# Designing a minibinder against arsenate reductase

The target is arsenate reductase (thioredoxin).

Target sequence: MKKIYFLCTGNSCRSQMAEGFAKKYLTDDYEIKSAGVEQHGLNPRAVQVMAERSLDISGHSSDLSDLGYFNACDLIITLCGDARDKCPMIPHGIVHEHWDLPDPAQALGTEEEILSAFRQVRDEIEQRVKGLMK

Starting binder: GMSIRELIDEIERMLEAFDKGEGSEEDFERLKRLYSELMNQVLENEKIKKREDAERIAEFFEYSLEVAERGEKYPAIGDMYWVLVMVKQLL

Structure prediction before any mutation:
Amino acid sequence: MKKIYFLCTGNSCRSQMAEGFAKKYLTDDYEIKSAGVEQHGLNPRAVQVMAERSLDISGHSSDLSDLGYFNACDLIITLCGDARDKCPMIPHGIVHEHWDLPDPAQALGTEEEILSAFRQVRDEIEQRVKGLMK
Amino acid sequence: GMSIRELIDEIERMLEAFDKGEGSEEDFERLKRLYSELMNQVLENEKIKKREDAERIAEFFEYSLEVAERGEKYPAIGDMYWVLVMVKQLL
């Protein structure tokens, strides 16, 4: 069983969307979890834009990172690209990918502009998750 | 000296201040000293020394201090938050 950990600051948007897509596209040989260093709560706009792709993440919770799973996972993916993000430095010997993604929860503007930011991040995450299928 | 819990509380307070842009360079040097003391106390704790992942815990502290010593303040603050989240699970 290959274990993947998606990490972002608040576990509200980016890592939640990544978890959703990973569960869709990766095989049953994978265990997928997400977490953050803060619990910002599942963002309702993340729920909305994932539902547009027929993925229901509304039952997910925002979780703090778990040392046991961190130590047991085969791949860590950090999804931090905002200047104030709090992503960890990953020790050597842990397989790690960094996905430099803005935090859409920080987007400003009209509701349409904010949702557009969420959709852009969602679509980038989907492409990167599909890239893990190799 | 300060207990592990007292160190965690003070370090969290300082990290929150830096996250708001409120810390001085002198405050950052103090943060590094307190964090190094926390590392020493955690790694010498008998329950932690006996864990199978004790080396990994040491690596988290060492890497975050390395970033701080390079003067990369905000990356170091993020790493320290991360280590505190994990260390608090051990206590």
């Amino acid at each position: 069983m290959k274990k993947i950990y998606f990490l972002c600051t608040g576990n509200s948007c980016r890592s939640q969307m990544a978890e959703g897509f990973a569960k869709k596209y990766l095989t049953d040989d994978y265990e997928i979890k997400s977490a953050g260093v803060e619990q910002h709560g599942l963002n309702p706009r993340a729920v909305q834009v994932m539902a547009e792709r027929s993925l229901d993440i509304s039952g997910h919770s925002s979780d703090l990172s778990d040392l046991g799973y961190f130590n047991a996972c085969d791949l860590i993916i950090t999804l931090c690209g905002d200047a104030r993000d709090k992503c960890p430095m990953i020790p050597h010997g842990i397989v790690h990918e960094h996905w430099d993604l803005p935090d859409p929860a920080q987007a400003l503007g009209t509701e349409e502009e904010i949702l557009s930011a969420f959709r852009q991040v969602r679509d980038e995450i989907e492409q990167r998750v599909k890239g893990l299928m190799k | 000296g300060m207990s592990i819990r007292e160190l965690i509380d003070e370090i969290e307070r300082m990290l929150e201040a830096f996250d708001k842009g409120e810390g001085s360079e002198e405050d950052f040097e103090r943060l590094k000293r307190l964090y190094s003391e926390l590392m020493n106390q955690v790694l010498e704790n008998e329950k932690i020394k006996k864990r199978e992942d004790a080396e990994r815990i040491a690596e988290f502290f060492e890497y975050s201090l390395e970033v701080a010593e390079r003067g990369e303040k905000y990356p170091a603050i993020g790493d320290m938050y991360w280590v505190l989240v994990m260390v608090k699970q051990l206590l």

All structures and outcomes here come from computation, so they are plausible predictions that no experiment has checked.

## 1. Y81->D

With Y81->D, the binder is predicted to bind more weakly than the starting design, which remains the baseline. An aromatic ring in helix 5 becomes a short, acidic side chain. Neither design is placed reliably on the target, so contacts cannot explain the loss.

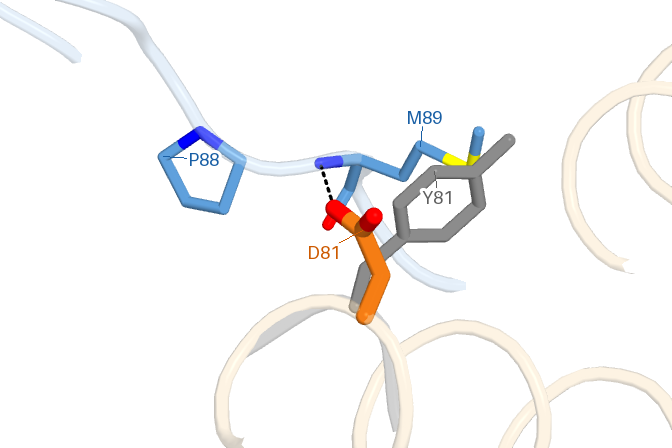
Y81->D near target P88 and M89, with the old binder overlaid on the new pose, the old side chain gray, the new one orange and target residues blue. Dashes in these pictures mark polar contacts in a single prediction; only those that persist from model to model count as bonds in the text.

## 2. Y74->A/M86->E

The variant Y74->A/M86->E is predicted to bind worse and is dropped. Helix 5 loses a ring and trades a hydrophobic methionine for a negative charge. The binding mode is still uncertain, and neither substitution can be singled out.

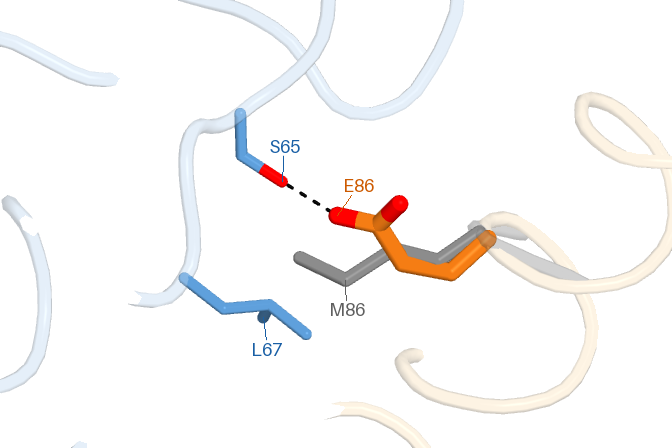
M86->E near target S65 and L67, with the old binder overlaid on the new pose.

## 3. D19->L

Weaker binding is predicted for D19->L, so the baseline stays. Leucine replaces a charge in helix 1 with a nonpolar group, but without a dependable pose the cause is unclear.

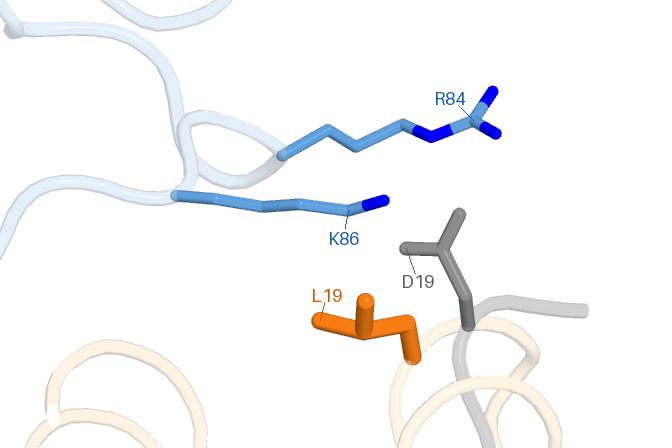
D19->L beside target R84 and K86.

## 4. D19->I/V85->F

D19->I/V85->F is predicted to bind worse and is set aside. Helices 1 and 5 both gain hydrophobic bulk, yet the binder still has no well-defined position on the target from which to explain the result.

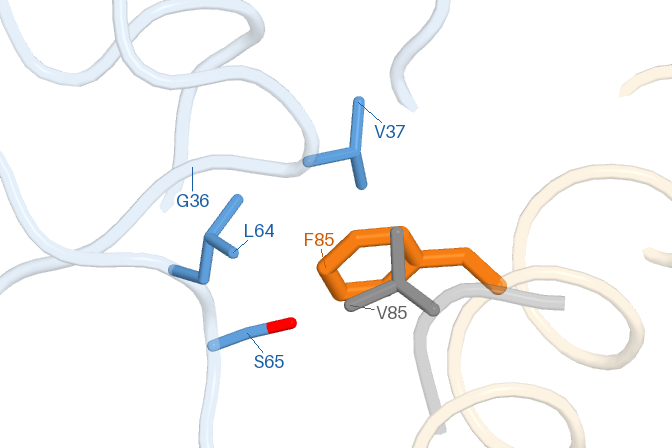
V85->F with target G36, V37, L64 and S65.

## 5. K20->A/D79->L

K20->A/D79->L is predicted to bind about as well as the baseline, which is retained. Removing a positive charge from helix 1 and a negative one from helix 5 leaves the interface unresolved.

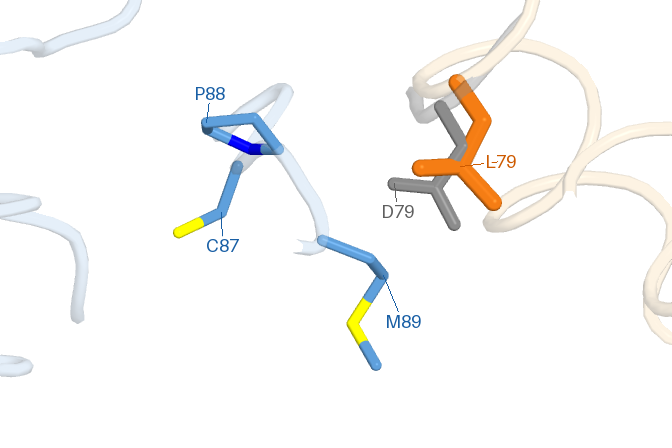
D79->L near target C87, P88 and M89.

## 6. R56->L/M86->F

R56->L/M86->F is predicted to bind far more tightly and becomes the baseline. The binder now has a defined pose. L56, in helix 4, rests against target N71 and P91, while F86, in helix 5, meets target S65, L67 and F70.

A rigid aromatic ring plausibly suits that leucine and phenylalanine patch, and losing arginine may avoid burying a charge beside it. The substitutions arrive together, so they share the credit.

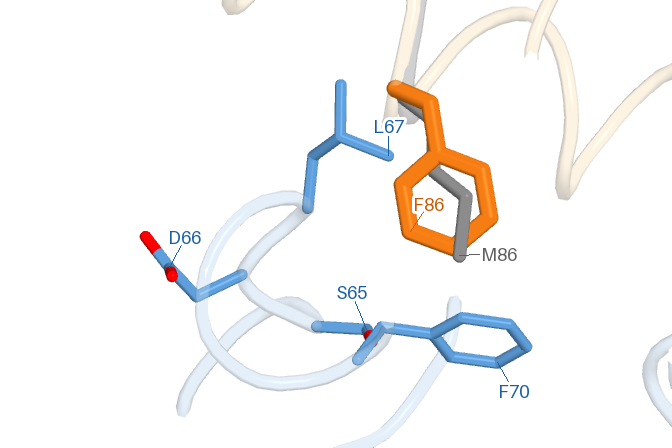
M86->F with target S65, D66, L67 and F70.

## 7. L56->T

L56->T leaves predicted binding essentially unchanged, and leucine stays. The smaller threonine keeps target N71 but no longer reaches P91, while binder L90 picks up target L67. Leucine itself therefore seems inessential, and the preceding gain may owe more to F86 or to the removal of arginine.

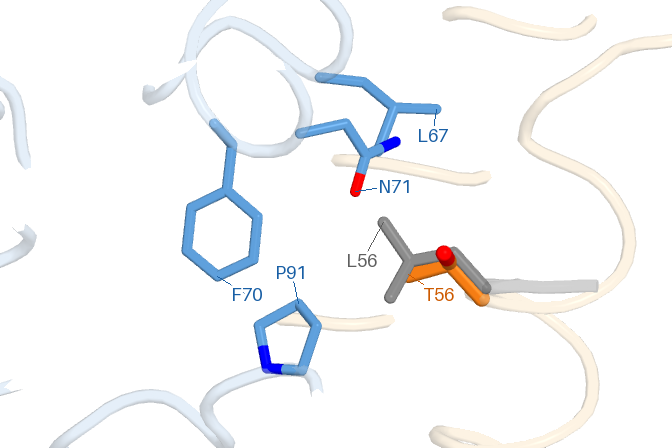
L56->T near target L67, F70, N71 and P91.

## 8. D79->S/W82->F

The helix 5 variant D79->S/W82->F is predicted to bind better and is carried forward. Serine touches target M89, as aspartate does, but brings no charge to that nonpolar neighbor. F82 keeps tryptophan's contacts with target L7, V37, S65 and P88 and adds F70. It gives up target G36, C87 and a hydrogen bond to the K86 backbone.

Elsewhere, binder L56 shifts from target P91 to F70 and I94, and binder D19 no longer sits near the like charge of target E38. A better ring fit or less unfavorable charge could explain the gain, but neither substitution is tested alone.

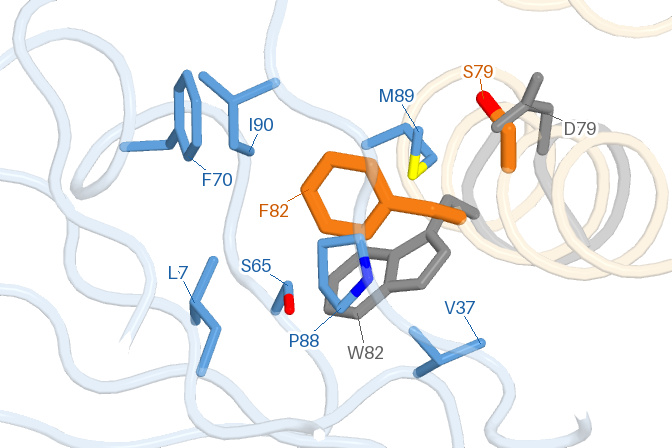
D79->S/W82->F among target L7, V37, S65, F70, P88, M89 and I90.

## 9. L90->F

L90->F is predicted to bind more weakly and is not kept. At this end of helix 5, either side chain lies against target L67, which binder L56 now also touches. No contact is lost, so the contacts offer no clear reason for the decline.

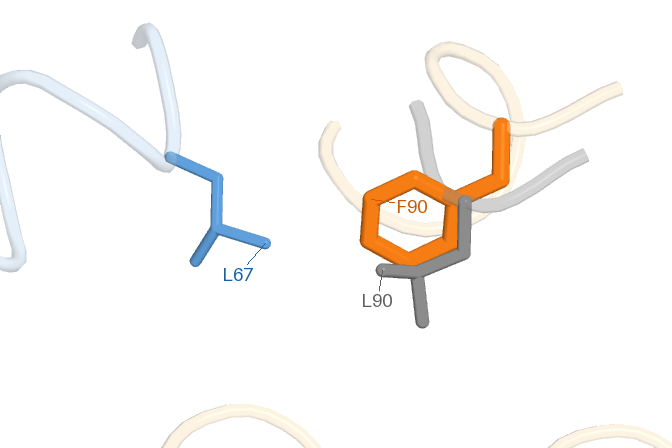
L90->F beside target L67.

## 10. F82->V

With F82->V, the design is predicted to bind worse, so phenylalanine remains. Valine holds on to target V37 and P88 but loses L7, S65 and F70, and binder S79 stops packing against target M89. This short, beta-branched side chain may fill the hydrophobic site poorly, and it is also less suited to a helix.

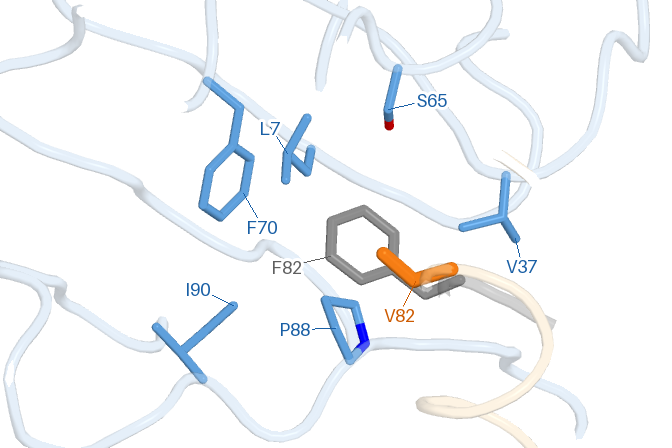
F82->V among target L7, V37, S65, F70, P88 and I90.

## 11. R51->M/F86->Y

R51->M/F86->Y is predicted to bind more weakly, and both substitutions are discarded. In a binder loop, R51 only grazes target L67, and methionine makes no lasting contact. Y86 keeps the ring's neighbors, adds target D66 and hydrogen-bonds to target S65.

Meanwhile, binder V85 loses its packing with target S65, as does binder S79 with target M89. Accommodating the hydroxyl may disturb helix 5 more than the new bond repays, though the loop substitution could also be responsible.

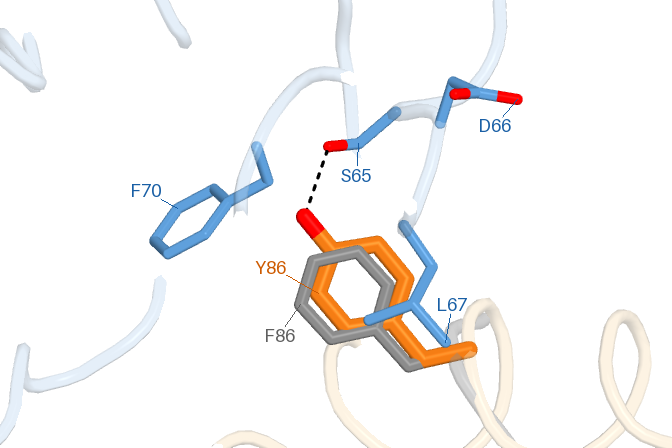
F86->Y with target S65, D66, L67 and F70.

## 12. Y74->R

Y74->R is predicted to bind more tightly and is adopted as the baseline. The helix 5 tyrosine lies against target R84, whereas arginine only brushes target A83 and R84. Binder D53 gains target N71, but binder D19 loses a backbone hydrogen bond with target R84, and binder S79 loses its packing against target M89.

These contacts do not readily explain the improvement. A charged, helix-friendly residue may simply suit this peripheral position.

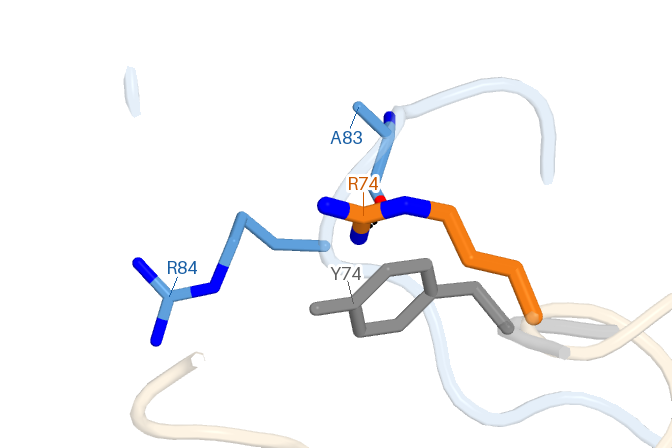
Y74->R beside target A83 and R84.

## 13. F82->L

F82->L is predicted to bind about as tightly as the baseline, which keeps F82. Like valine, leucine touches target V37 and P88 and loses L7, S65 and F70, so those losses alone cannot explain valine's result. Leucine's greater size and helix preference may matter. New contacts from binder Y81 to target V37 and from binder Q89 to target D66 may also compensate.

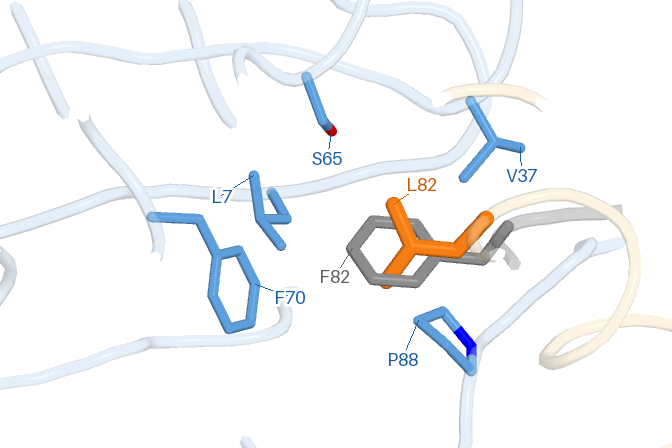
F82->L among target L7, V37, S65, F70 and P88.

## 14. D53->M/S79->R

D53->M/S79->R is predicted to bind far worse and is rejected. In the binder loop, M53 touches target L67 and N71 just as aspartate does. R79 lies against target M89 but lacks serine's contact with target P88 and its hydrogen bond to the M89 backbone.

Helix 4 also suffers: L56 and F60 lose target I94, and F60 loses target I90. A long, charged side chain at 79 may push this target loop away, although the effect of M53 cannot be separated out.

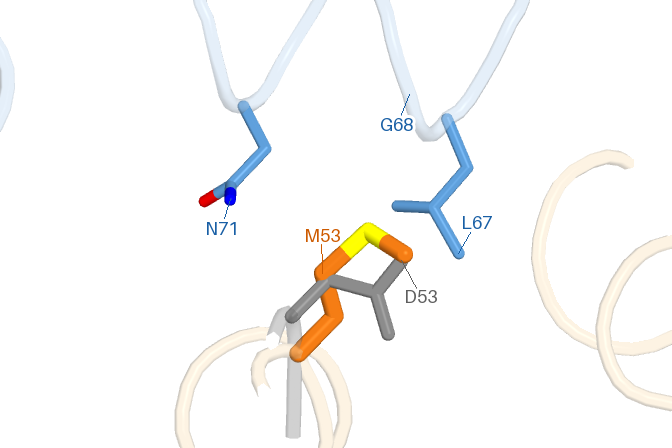
D53->M near target L67, G68 and N71.

## 15. I57->L

The prediction for I57->L is weaker binding, so isoleucine stays in helix 4. It sits against target L67, which leucine hardly reaches. Binder Q89 loses its hydrogen bond to the target L67 backbone, and binder V85 loses target S65. A new hydrogen bond from binder D53 to the target G68 backbone apparently does not make up for this. Since the two side chains are isomers, the position of the branch probably matters.

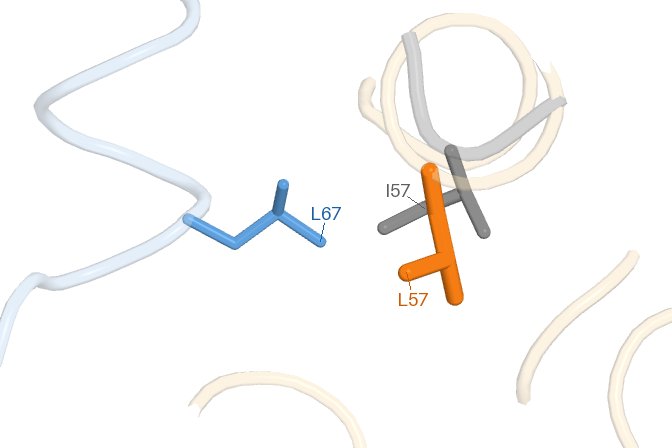
I57->L beside target L67.

## 16. V85->M

V85->M is predicted to bind worse, leaving the baseline in place. From helix 5, methionine keeps target V37 and S65 and extends to L64. However, binder F86 loses target F70, and binder L56 and E59 lose target I94 and P91, respectively. The longer side chain may shift the binder, gaining local contact at the expense of packing elsewhere.

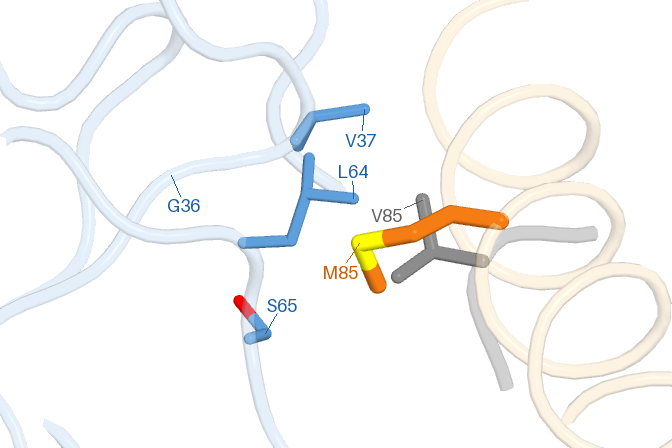
V85->M with target G36, V37, L64 and S65.

## 17. F60->W/L90->Y

F60->W/L90->Y is predicted to bind far more weakly and is not carried forward. In helix 4, W60 retains target F70, P88, I90 and P91 but loses I94. Y90 touches target L67, as leucine does. Binder L56 parts from target F70 and I94, and binder D53 from target N71.

Tryptophan may be too bulky for helix 4 to sit closely. Y90 may contribute too, since phenylalanine at that position also weakens predicted binding.

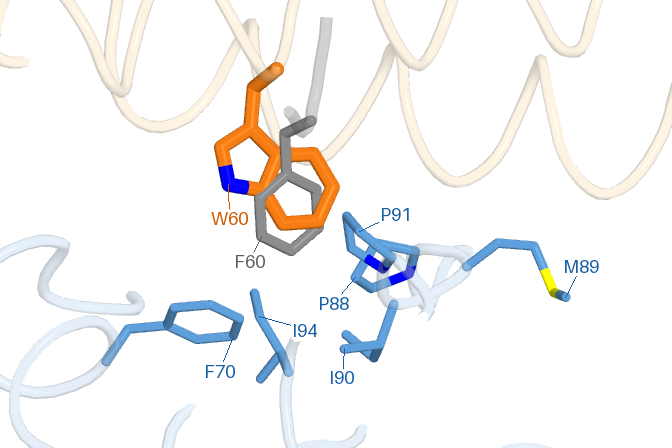
F60->W among target F70, P88, M89, I90, P91 and I94.

## The resulting design

The best design is variant 12, which carries R56->L/Y74->R/D79->S/W82->F/M86->F and is predicted to bind far better than the start.

Final binder: GMSIRELIDEIERMLEAFDKGEGSEEDFERLKRLYSELMNQVLENEKIKKREDAELIAEFFEYSLEVAERGEKRPAIGSMYFVLVFVKQLL

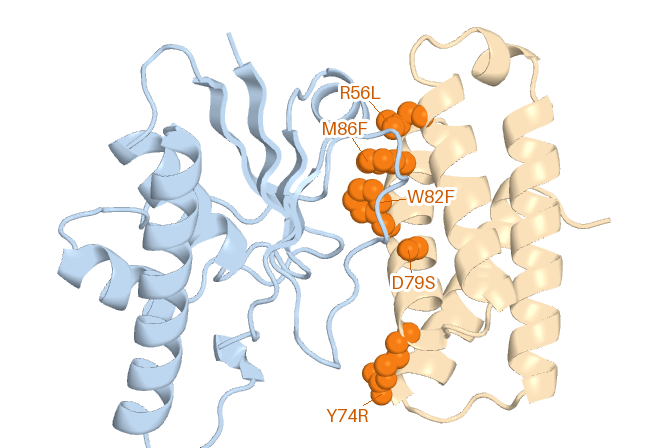
The final complex, with the target pale blue, the binder pale orange and side chains that differ from the start as orange spheres.

## What this target wants from a binder

The predictions favor closely fitted hydrophobic side chains on binder helices 4 and 5, gathered around target F70. Binder F86 covers target L67 and F70, and binder F60 lies between F70 and the target's P88 to I94 loop. Binder position 82 faces target V37 and P88 and accepts phenylalanine or leucine, while valine falls short. Around these, the binder does best with aliphatic I57, V85 and L90, and position 56 tolerates leucine or threonine.

Polar contacts frame this modelled core. The binder's small, neutral S79 hydrogen-bonds to the target M89 backbone, its Q89 to the target S65 and L67 backbones, and its Y63 to target H92. Binder D19 forms a salt bridge with target K86. At binder position 74, arginine is preferred to tyrosine despite little contact.

The predictions argue against extra bulk at binder 85 or 90 and altered branching at 57. Paired substitutions also cast doubt on tryptophan at 60, arginine at 79 and polar groups at 86. An added contact or hydrogen bond seems to be a poor trade when it loosens the surrounding packing.